The target is a protein-tyrosine-phosphatase from a candidate division Zixibacteria bacterium.

Target sequence: MAEDQNNLFRVLFVCTGNTCRSPMAHGILRKMAAEEGLDFMDVESAGIGTYNGYPPSGYAVQTALRDDVDISDVHSTQLTPELMKEADIVIAMAKNHYDRMRSLYPENFHKVYMLKAFPDQNGDDSLSVADPIGLDAKFYERTYAEIKWELERIWPDIKKRYQNKLGKQI

Starting nanobody, numbered sequentially along the chain: QVQLVESGGGLVRPGGSLRLSCAASGSIAIFNILGWYRQAPGKQRELVARISKRGNTEYADSVKGRFTISRDNAKNAVYLQMNSLKPEDTAVYYCNAYSLGPRRGNYWGQGTQVTVSS

Computed backbone of the complex, before any changes:
Amino acid sequence: MAEDQNNLFRVLFVCTGNTCRSPMAHGILRKMAAEEGLDFMDVESAGIGTYNGYPPSGYAVQTALRDDVDISDVHSTQLTPELMKEADIVIAMAKNHYDRMRSLYPENFHKVYMLKAFPDQNGDDSLSVADPIGLDAKFYERTYAEIKWELERIWPDIKKRYQNKLGKQI
Amino acid sequence: QVQLVESGGGLVRPGGSLRLSCAASGSIAIFNILGWYRQAPGKQRELVARISKRGNTEYADSVKGRFTISRDNAKNAVYLQMNSLKPEDTAVYYCNAYSLGPRRGNYWGQGTQVTVSS
């Protein structure tokens, strides 16, 4: 089967539709990596209940853009076995995503975490990022701020894992 | 669809130099990472050098100080300058172009043979 021959550090964010929460997380981490010159970090996002090609929610795009984060290129992607296999870290936005991946991808579940639990592998629903779909712009702003705060919290660990993987091959 | 074509391989004596070129059929400006890999007989393909969109480079330890990767977006080309060649540099060299998510793309050339022998 195809091995990842490109020697990248891959982070995969997963929510349901891949139009709200995981695109915002995707854009934030991509910007953080670019700002620190981690050019071999491959950030991706996917949905457990979506089709390929939907644009991000308008409120998600607007909210991220206020923070100078452009997610307009993040089109929805179905979660696949290949994405799960290639990822170094898989981050579920909520418990239902975490549990679904445990059921569907048991061989790769050891690298699955909830955002608010990382680096602990904990499936507690109190650690879910609430779904903003169908709610107003202020809810999207709060959701974005929560995601950004958690990504900043975990960033040192992410960088350490990046350097551990890539330092051996360069 | 982007096609990559390597050229510049050949036979060279130890201590010699070669410059590999990789021509792309489309714009290379869209790719986040461009690179050269090599595969010697009976061995796994290994990274030789890569260059990011902003110009950051990484090299395998075995080639540091001897090889230089560069890109020319206007010519849609990637180059590998190989100096002080050694017999252990003998391999097929492959050009690679990679675009990071969300629209991941991974393109490989057909390879060009480099042989370092007296």
């Amino acid at each position: 089967m195809a091995e990842d021959q490109n020697n990248l550090f891959r982070v995969l964010f997963v929510c349901t539709g891949n139009t709200c929460r995981s695109p915002m997380a995707h854009g934030i981490l991509r910007k953080m990596a670019a700002e620190e010159g981690l050019d071999f970090m491959d950030v991706e996002s996917a949905g457990i209940g979506t089709y390929n090609g939907y644009p991000p929610s308008g409120y998600a795009v607007q909210t991220a853009l206020r923070d100078d984060v452009d997610i307009s290129d993040v089109h929805s992607t179905q979660l696949t076995p290949e994405l799960m296999k290639e990822a170094d870290i898989v981050i579920a936005m909520a418990k239902n995503h975490y549990d679904r991946m445990r059921s569907l991808y048991p061989e790769n579940f050891h690298k699955v975490y909830m955002l608010k639990a990382f680096p602990d592998q904990n499936g507690d629903d109190s650690l879910s990022v609430a779904d903003p779909i169908g709610l107003d712009a202020k809810f999207y702003e709060r959701t974005y701020a929560e995601i950004k705060w958690e990504l900043e919290r975990i960033w040192p660990d992410i960088k350490k894992r990046y350097q551990n993987k890539l330092g051996k091959q360069i | 669809q982007v096609q990559l074509v390597e050229s510049g391989g050949g036979l060279v004596r130890p201590g010699g130099s070669l410059r590999l070129s990789c021509a792309a059929s489309g714009s290379i400006a869209i790719f986040n990472i461009l690179g050269w890999y090599r595969q010697a007989p009976g061995k796994q393909r290994e990274l030789v050098a890569r260059i990011s969109k902003r110009g950051n480079t990484e090299y395998a330890d075995s080639v540091k100080g001897r090889f230089t990767i560069s890109r020319d977006n206007a010519k849609n080309a990637v180059y590998l300058q190989m100096n002080s060649l050694k017999p252990e540099d003998t391999a097929v060299y492959y050009c690679n172009a990679y675009s990071l998510g969300p629209r991941r793309g991974n393109y490989w050339g057909q390879g060009t043979q480099v042989t370092v022998s007296s």

All structures and binding effects described here are computed predictions, not measurements.

## Variant 1

The binder's L100, in CDR3, rests against target L8 and D42. If it undergoes L100→K, which way does binding move?

Downward, the prediction suggests. The variant cannot be placed reliably on the target, so there are no contacts to explain why. The starting sequence remains the working design.

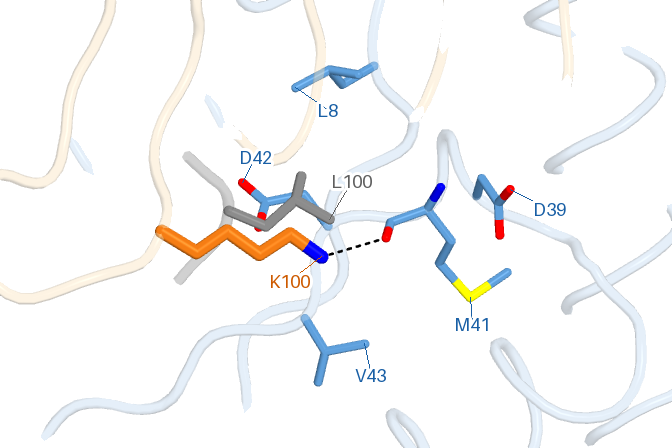
L100→K, with the old side chain gray, the new one orange, and target L8, D39, M41 and D42 blue. Only one of the repeated predictions is pictured each time, with dashes for its possible hydrogen bonds; the text counts only contacts that most of the models share.

## Variant 2

In CDR2, binder N56 lies against target D39 and hydrogen-bonds to it. Would N56→I be a step backward?

More like standing still, in predicted binding, and the mutation is not kept. Isoleucine touches target G37 instead, while binder Y37 bonds to target N6 and binder R104 pairs with target E44. These gains may offset the lost bond.

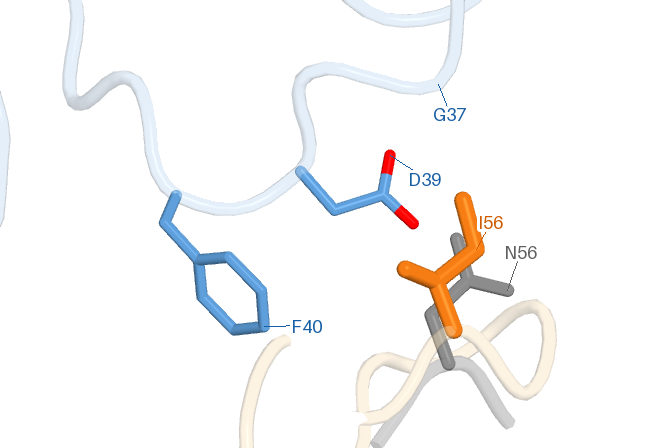
N56→I beside target G37, D39 and F40.

## Variant 3

In CDR3, binder S99 has no steady partner, while P102 sits against target H26, D73 and V74. Does S99→K + P102→N affect binding?

It seems to: predicted binding improves greatly, and this becomes the working design. K99 makes no lasting contact and N102 only grazes target E44, so the contacts do not explain the gain, and neither mutation can be credited alone.

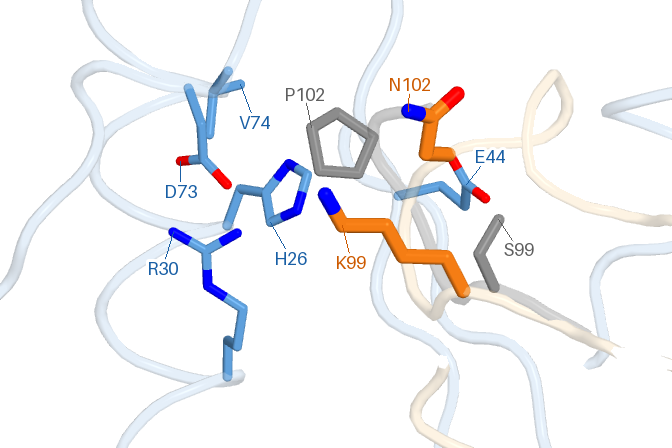
S99→K + P102→N with target H26, E44, D73 and V74.

## Variant 4

Binder L100 still touches target L8 and D42. Where does binding go if the new working design acquires L100→K?

Upward, by prediction, and the mutation is carried forward. Lysine stays against target D42 and hydrogen-bonds to the backbone of target D39 and M41, while binder I33 gains contact with target L8. Its long chain probably preserves packing as its amine reaches backbone carbonyls. The contrast with variant 1 suggests that the benefit depends on the surrounding loop.

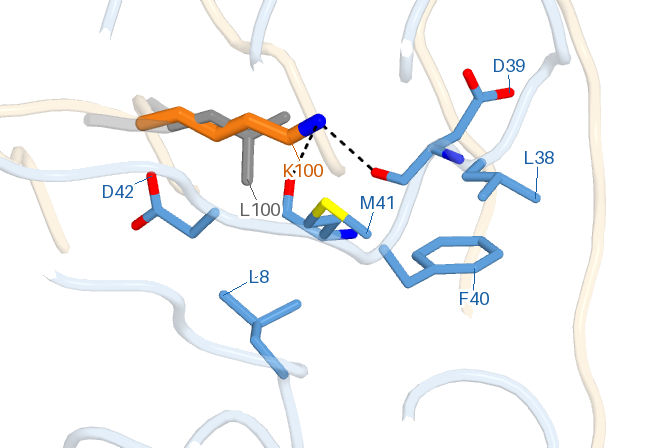
L100→K among target L8, D39, M41 and D42.

## Variant 5

Binder R50, in CDR2, bonds to the backbone of target N6 and N7 and leans on target F40. Binder N106, in CDR3, bonds to target N6. Would R50→F + N106→Y be a setback?

Yes, a large one in predicted binding, and the pair is dropped. No dependable bound arrangement emerges. Phenylalanine cannot donate arginine's hydrogen bonds, which may matter, but the bulkier tyrosine could also contribute.

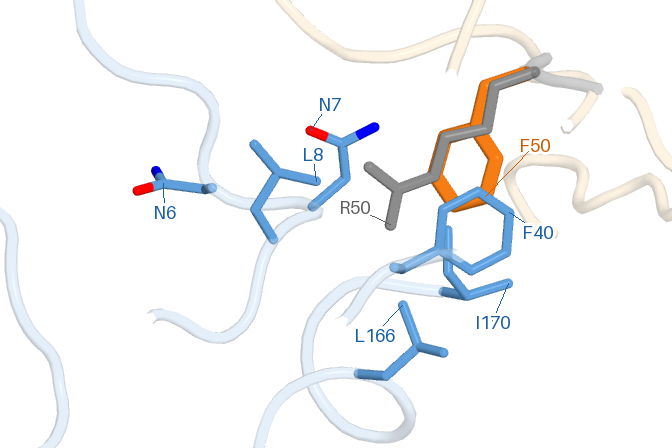
R50→F near target N6, N7 and F40.

## Variant 6

Binder I33, in CDR1, nestles against target L8 and F40. Does I33→V make a difference?

Apparently so: modelled binding weakens sharply, and isoleucine stays. Valine retains target F40 but misses L8. Binder N56, N96 and G101 lose hydrogen bonds, although binder N106 gains one to target D4. Being one carbon smaller, valine may be unable to span the hydrophobic patch.

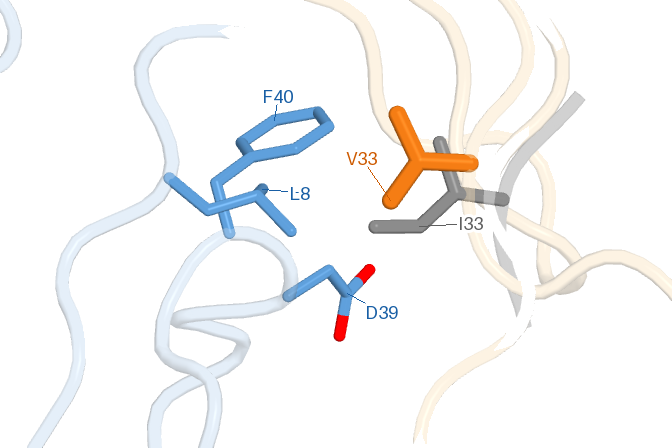
I33→V facing target L8, D39 and F40.

## Variant 7

In the working design's CDR3, N102 now hydrogen-bonds to the side chain of target S45 and the backbone of target S45 and H75. Binder R103 rests on that histidine. Which way would N102→Q + R103→S move binding?

Far downward, as computed, so neither is kept. Q102 bonds to target T77 and the H75 backbone but loses S45, and S103 has no steady partner. Binder G101 also loses its backbone bond to target D42. Glutamine may carry its amide too far out, though the two mutations are not separated here.

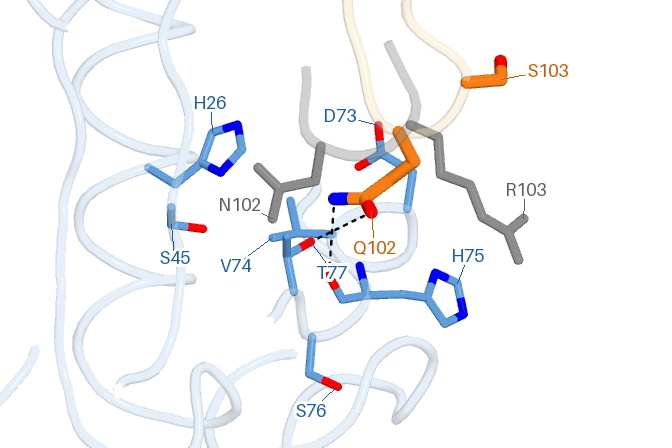
N102→Q + R103→S beside target S45, H75 and T77.

## Variant 8

Binder I33 spans target L8 and F40. Would I33→F cost the binder ground?

Yes, predicted binding is much worse, and the working design stands. Phenylalanine touches both and adds target D39, but binder S52, R54 and N56 lose contacts with target F40, D39 and G37, respectively. The ring may crowd CDR2 away from this loop. Together with valine, it suggests a narrow size preference.

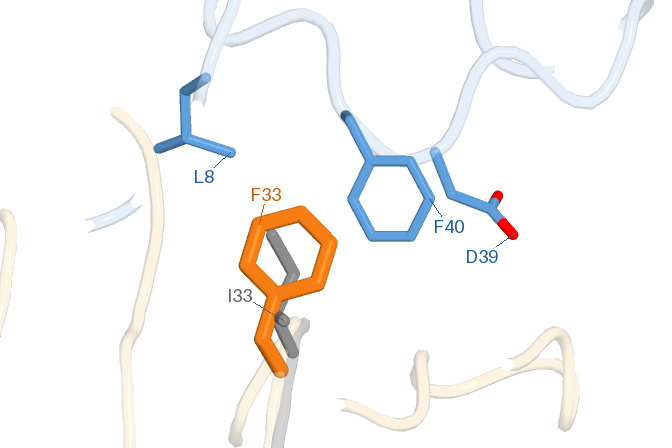
I33→F against target L8, D39 and F40.

## Variant 9

Binder R50 engages target F40 and the backbone of target N6 and N7. Does reversing its charge with R50→E alter binding?

It seems to: computed binding falls steeply, so arginine remains. Glutamate touches target F40 and bonds to N7, but arginine's backbone bonds disappear, and binder R54 and N56 lose contacts too. A likely reason is that a carboxylate cannot donate hydrogen bonds to backbone carbonyls.

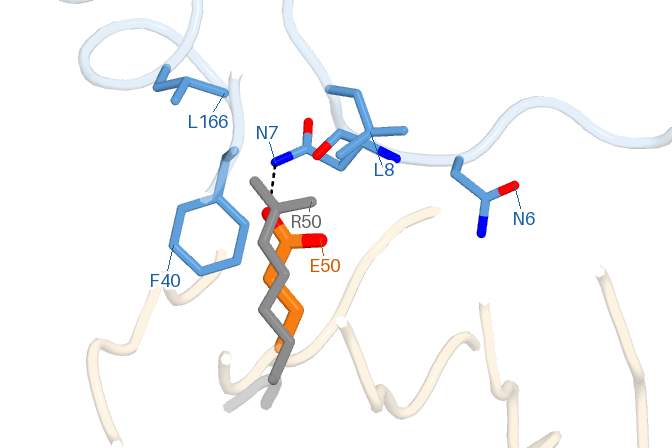
R50→E near target N6, N7 and F40.

## Variant 10

Binder I33 covers target L8 and F40, while binder N56 bonds to target D39 and the G37 backbone. Where would I33→V + N56→L take binding?

A long way down, in the prediction, and the pair is discarded. V33 again misses target L8, and L56 touches target D39 and F40 without hydrogen bonds. Binder G101 and N102 lose their bonds to target D42 and S45. Valine alone fares similarly, so leucine need not be to blame.

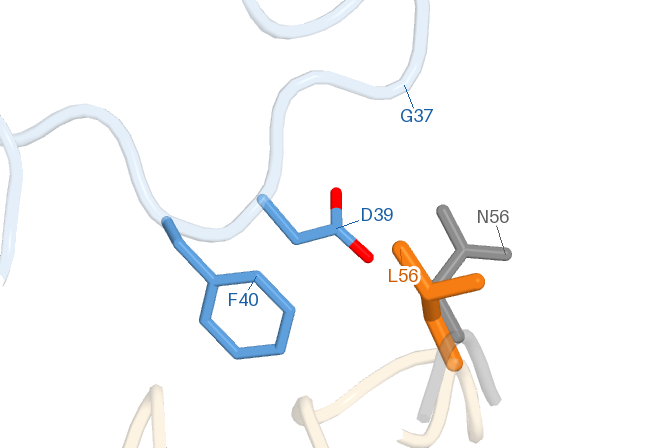
N56→L beside target G37, D39 and F40.

## Variant 11

Binder N102 bonds to target S45 and H75. Further along CDR3, R104 forms salt bridges with target E44 and E86, close to the positive target R10. Is N102→G + R104→K a step backward?

Yes, predicted binding worsens greatly, and neither is adopted. Glycine makes no steady contact, and lysine keeps only the bridge to target E86. Losing the amide, loosening the loop and giving up arginine's broad charged group could each contribute.

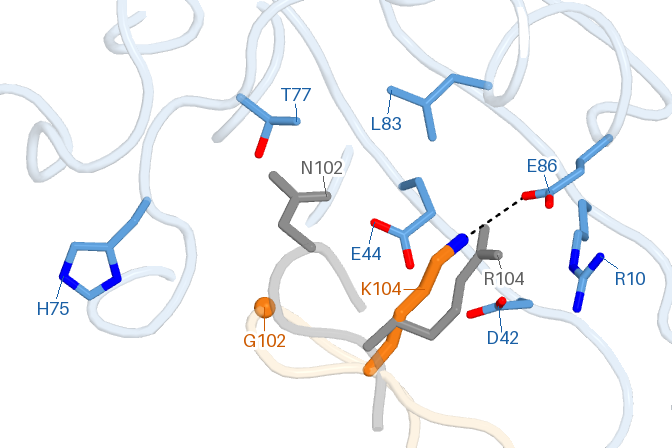
N102→G + R104→K with target R10, E44, H75 and E86.

## Variant 12

Binder I33 and R50 share target F40, with the former also touching target L8 and the latter bonding to the N6 and N7 backbone. Does I33→K + R50→I change binding?

It appears to: modelled binding is far weaker, and the pair is set aside. K33 still touches target L8 and F40, but I50 keeps only F40, and the nanobody shifts on the target. A charge on the hydrophobic patch and the missing backbone bonds are both plausible causes.

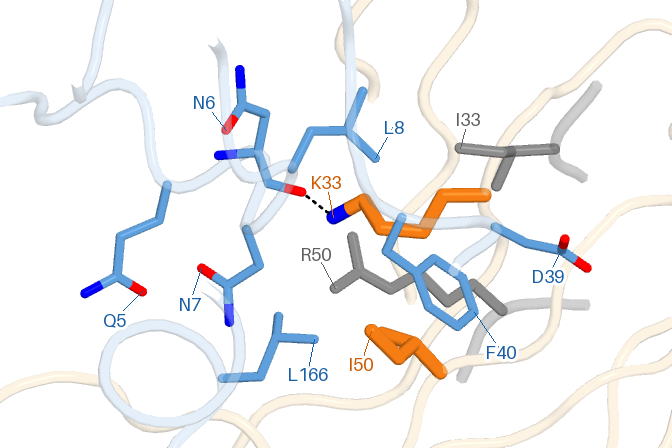
I33→K + R50→I around target N6, N7, L8 and F40.

## Variant 13

Binder N56 bonds to target G37 and D39, and binder R103 lies against target H75. Which direction does binding take with N56→R + R103→P?

Probably neither: the prediction stays about level, and the working design is unchanged. R56 settles against target F40, P103 has no steady partner, and binder N102 picks up target H26 and V74. The replaced side chains seem dispensable, unless opposing effects cancel.

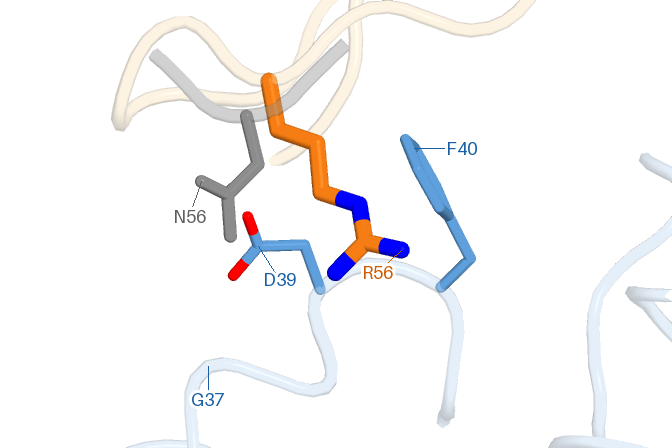
N56→R beside target G37, D39 and F40.

## Variant 14

Binder N32, in CDR1, has no lasting target contact, while binder R103 touches target H75. Would N32→D + R103→N set the binder back?

No, it is a predicted step forward, and both join the working design. D32 also lacks a steady partner, and N103 only brushes target D73 and H75. Both mutations make the binder's charge more negative, but the contacts do not reveal why the pair helps.

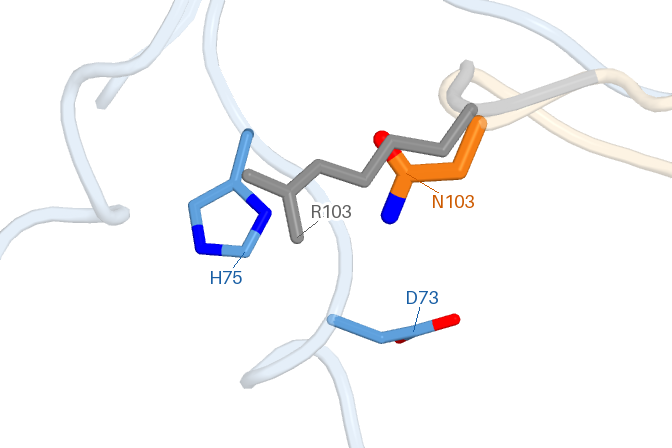
R103→N near target D73 and H75.

## Variant 15

Binder R104 bridges target E44 and E86 despite the like charge of target R10 nearby. Does R104→S matter for binding?

It seems to: predicted binding weakens, and arginine is retained. Serine makes only faint contact with target E44. The salt bridges are probably worth more than any relief from repulsion.

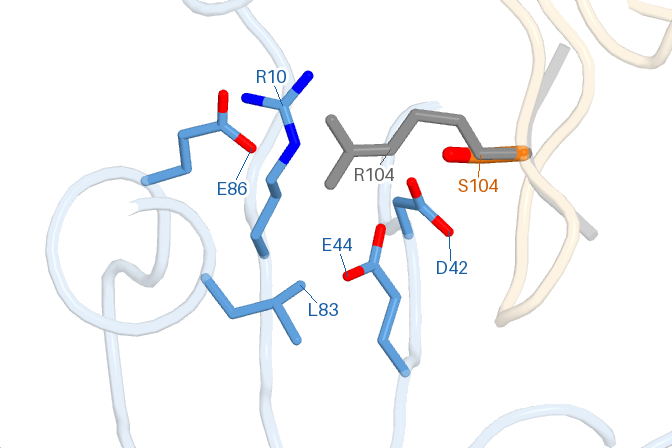
R104→S among target R10, E44 and E86.

## Variant 16

Binder K99 has no steady partner, while binder N102 bonds to target S45 and H75. How would binding move with K99→Y + N102→L?

Steeply downward, the computation suggests, and the pair is not kept. Y99 finds no partner either, and L102 rests on target V74 and H75 without hydrogen bonds. Losing the amide is a plausible cause, although position 99 could influence the loop's shape.

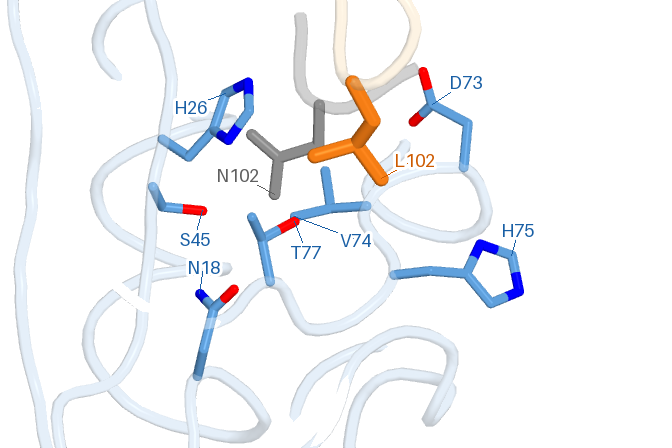
N102→L beside target S45, V74 and H75.

## What the target favors

Variant 14 is the best design overall. It carries N32→D + S99→K + L100→K + P102→N + R103→N and is predicted to bind far better than the start, with a confidently modelled interface.

Final sequence: QVQLVESGGGLVRPGGSLRLSCAASGSIAIFDILGWYRQAPGKQRELVARISKRGNTEYADSVKGRFTISRDNAKNAVYLQMNSLKPEDTAVYYCNAYKKGNNRGNYWGQGTQVTVSS

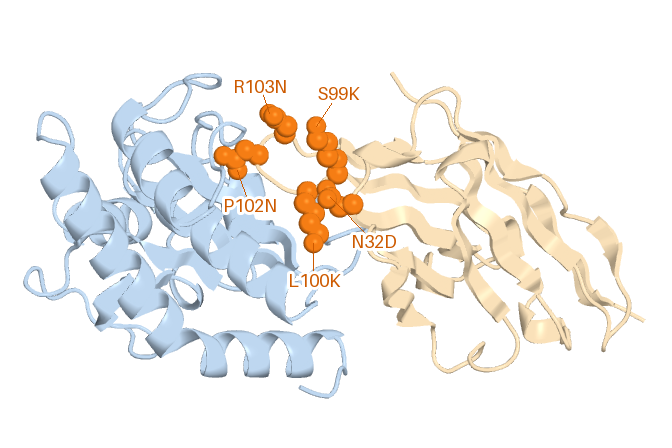
The final complex, with the target pale blue, the binder pale orange, and side chains that differ from the start as orange spheres.

The predictions favor a medium-sized hydrophobic residue, isoleucine, at binder position 33 against target L8 and F40. Around it, they favor side chains that hydrogen-bond to the target's backbone: binder R50 to target N6 and N7, binder N102 to target S45 and H75, and, once K99 and N102 are present, binder K100 to target D39 and M41. Arginine suits binder position 104, where it reaches both target E44 and E86.

Binder S52 and R54 also hold target D39, binder Y98 and G101 hold target D42, and binder N96 and N106 hold target N6, though none is tested alone. Binder positions 56 and 103 appear more tolerant of change.

The predictions argue against shrinking or enlarging binder I33, reversing the charge of R50, or removing the salt bridges of R104. They also disfavor replacing binder N102, although that evidence comes entirely from paired mutations.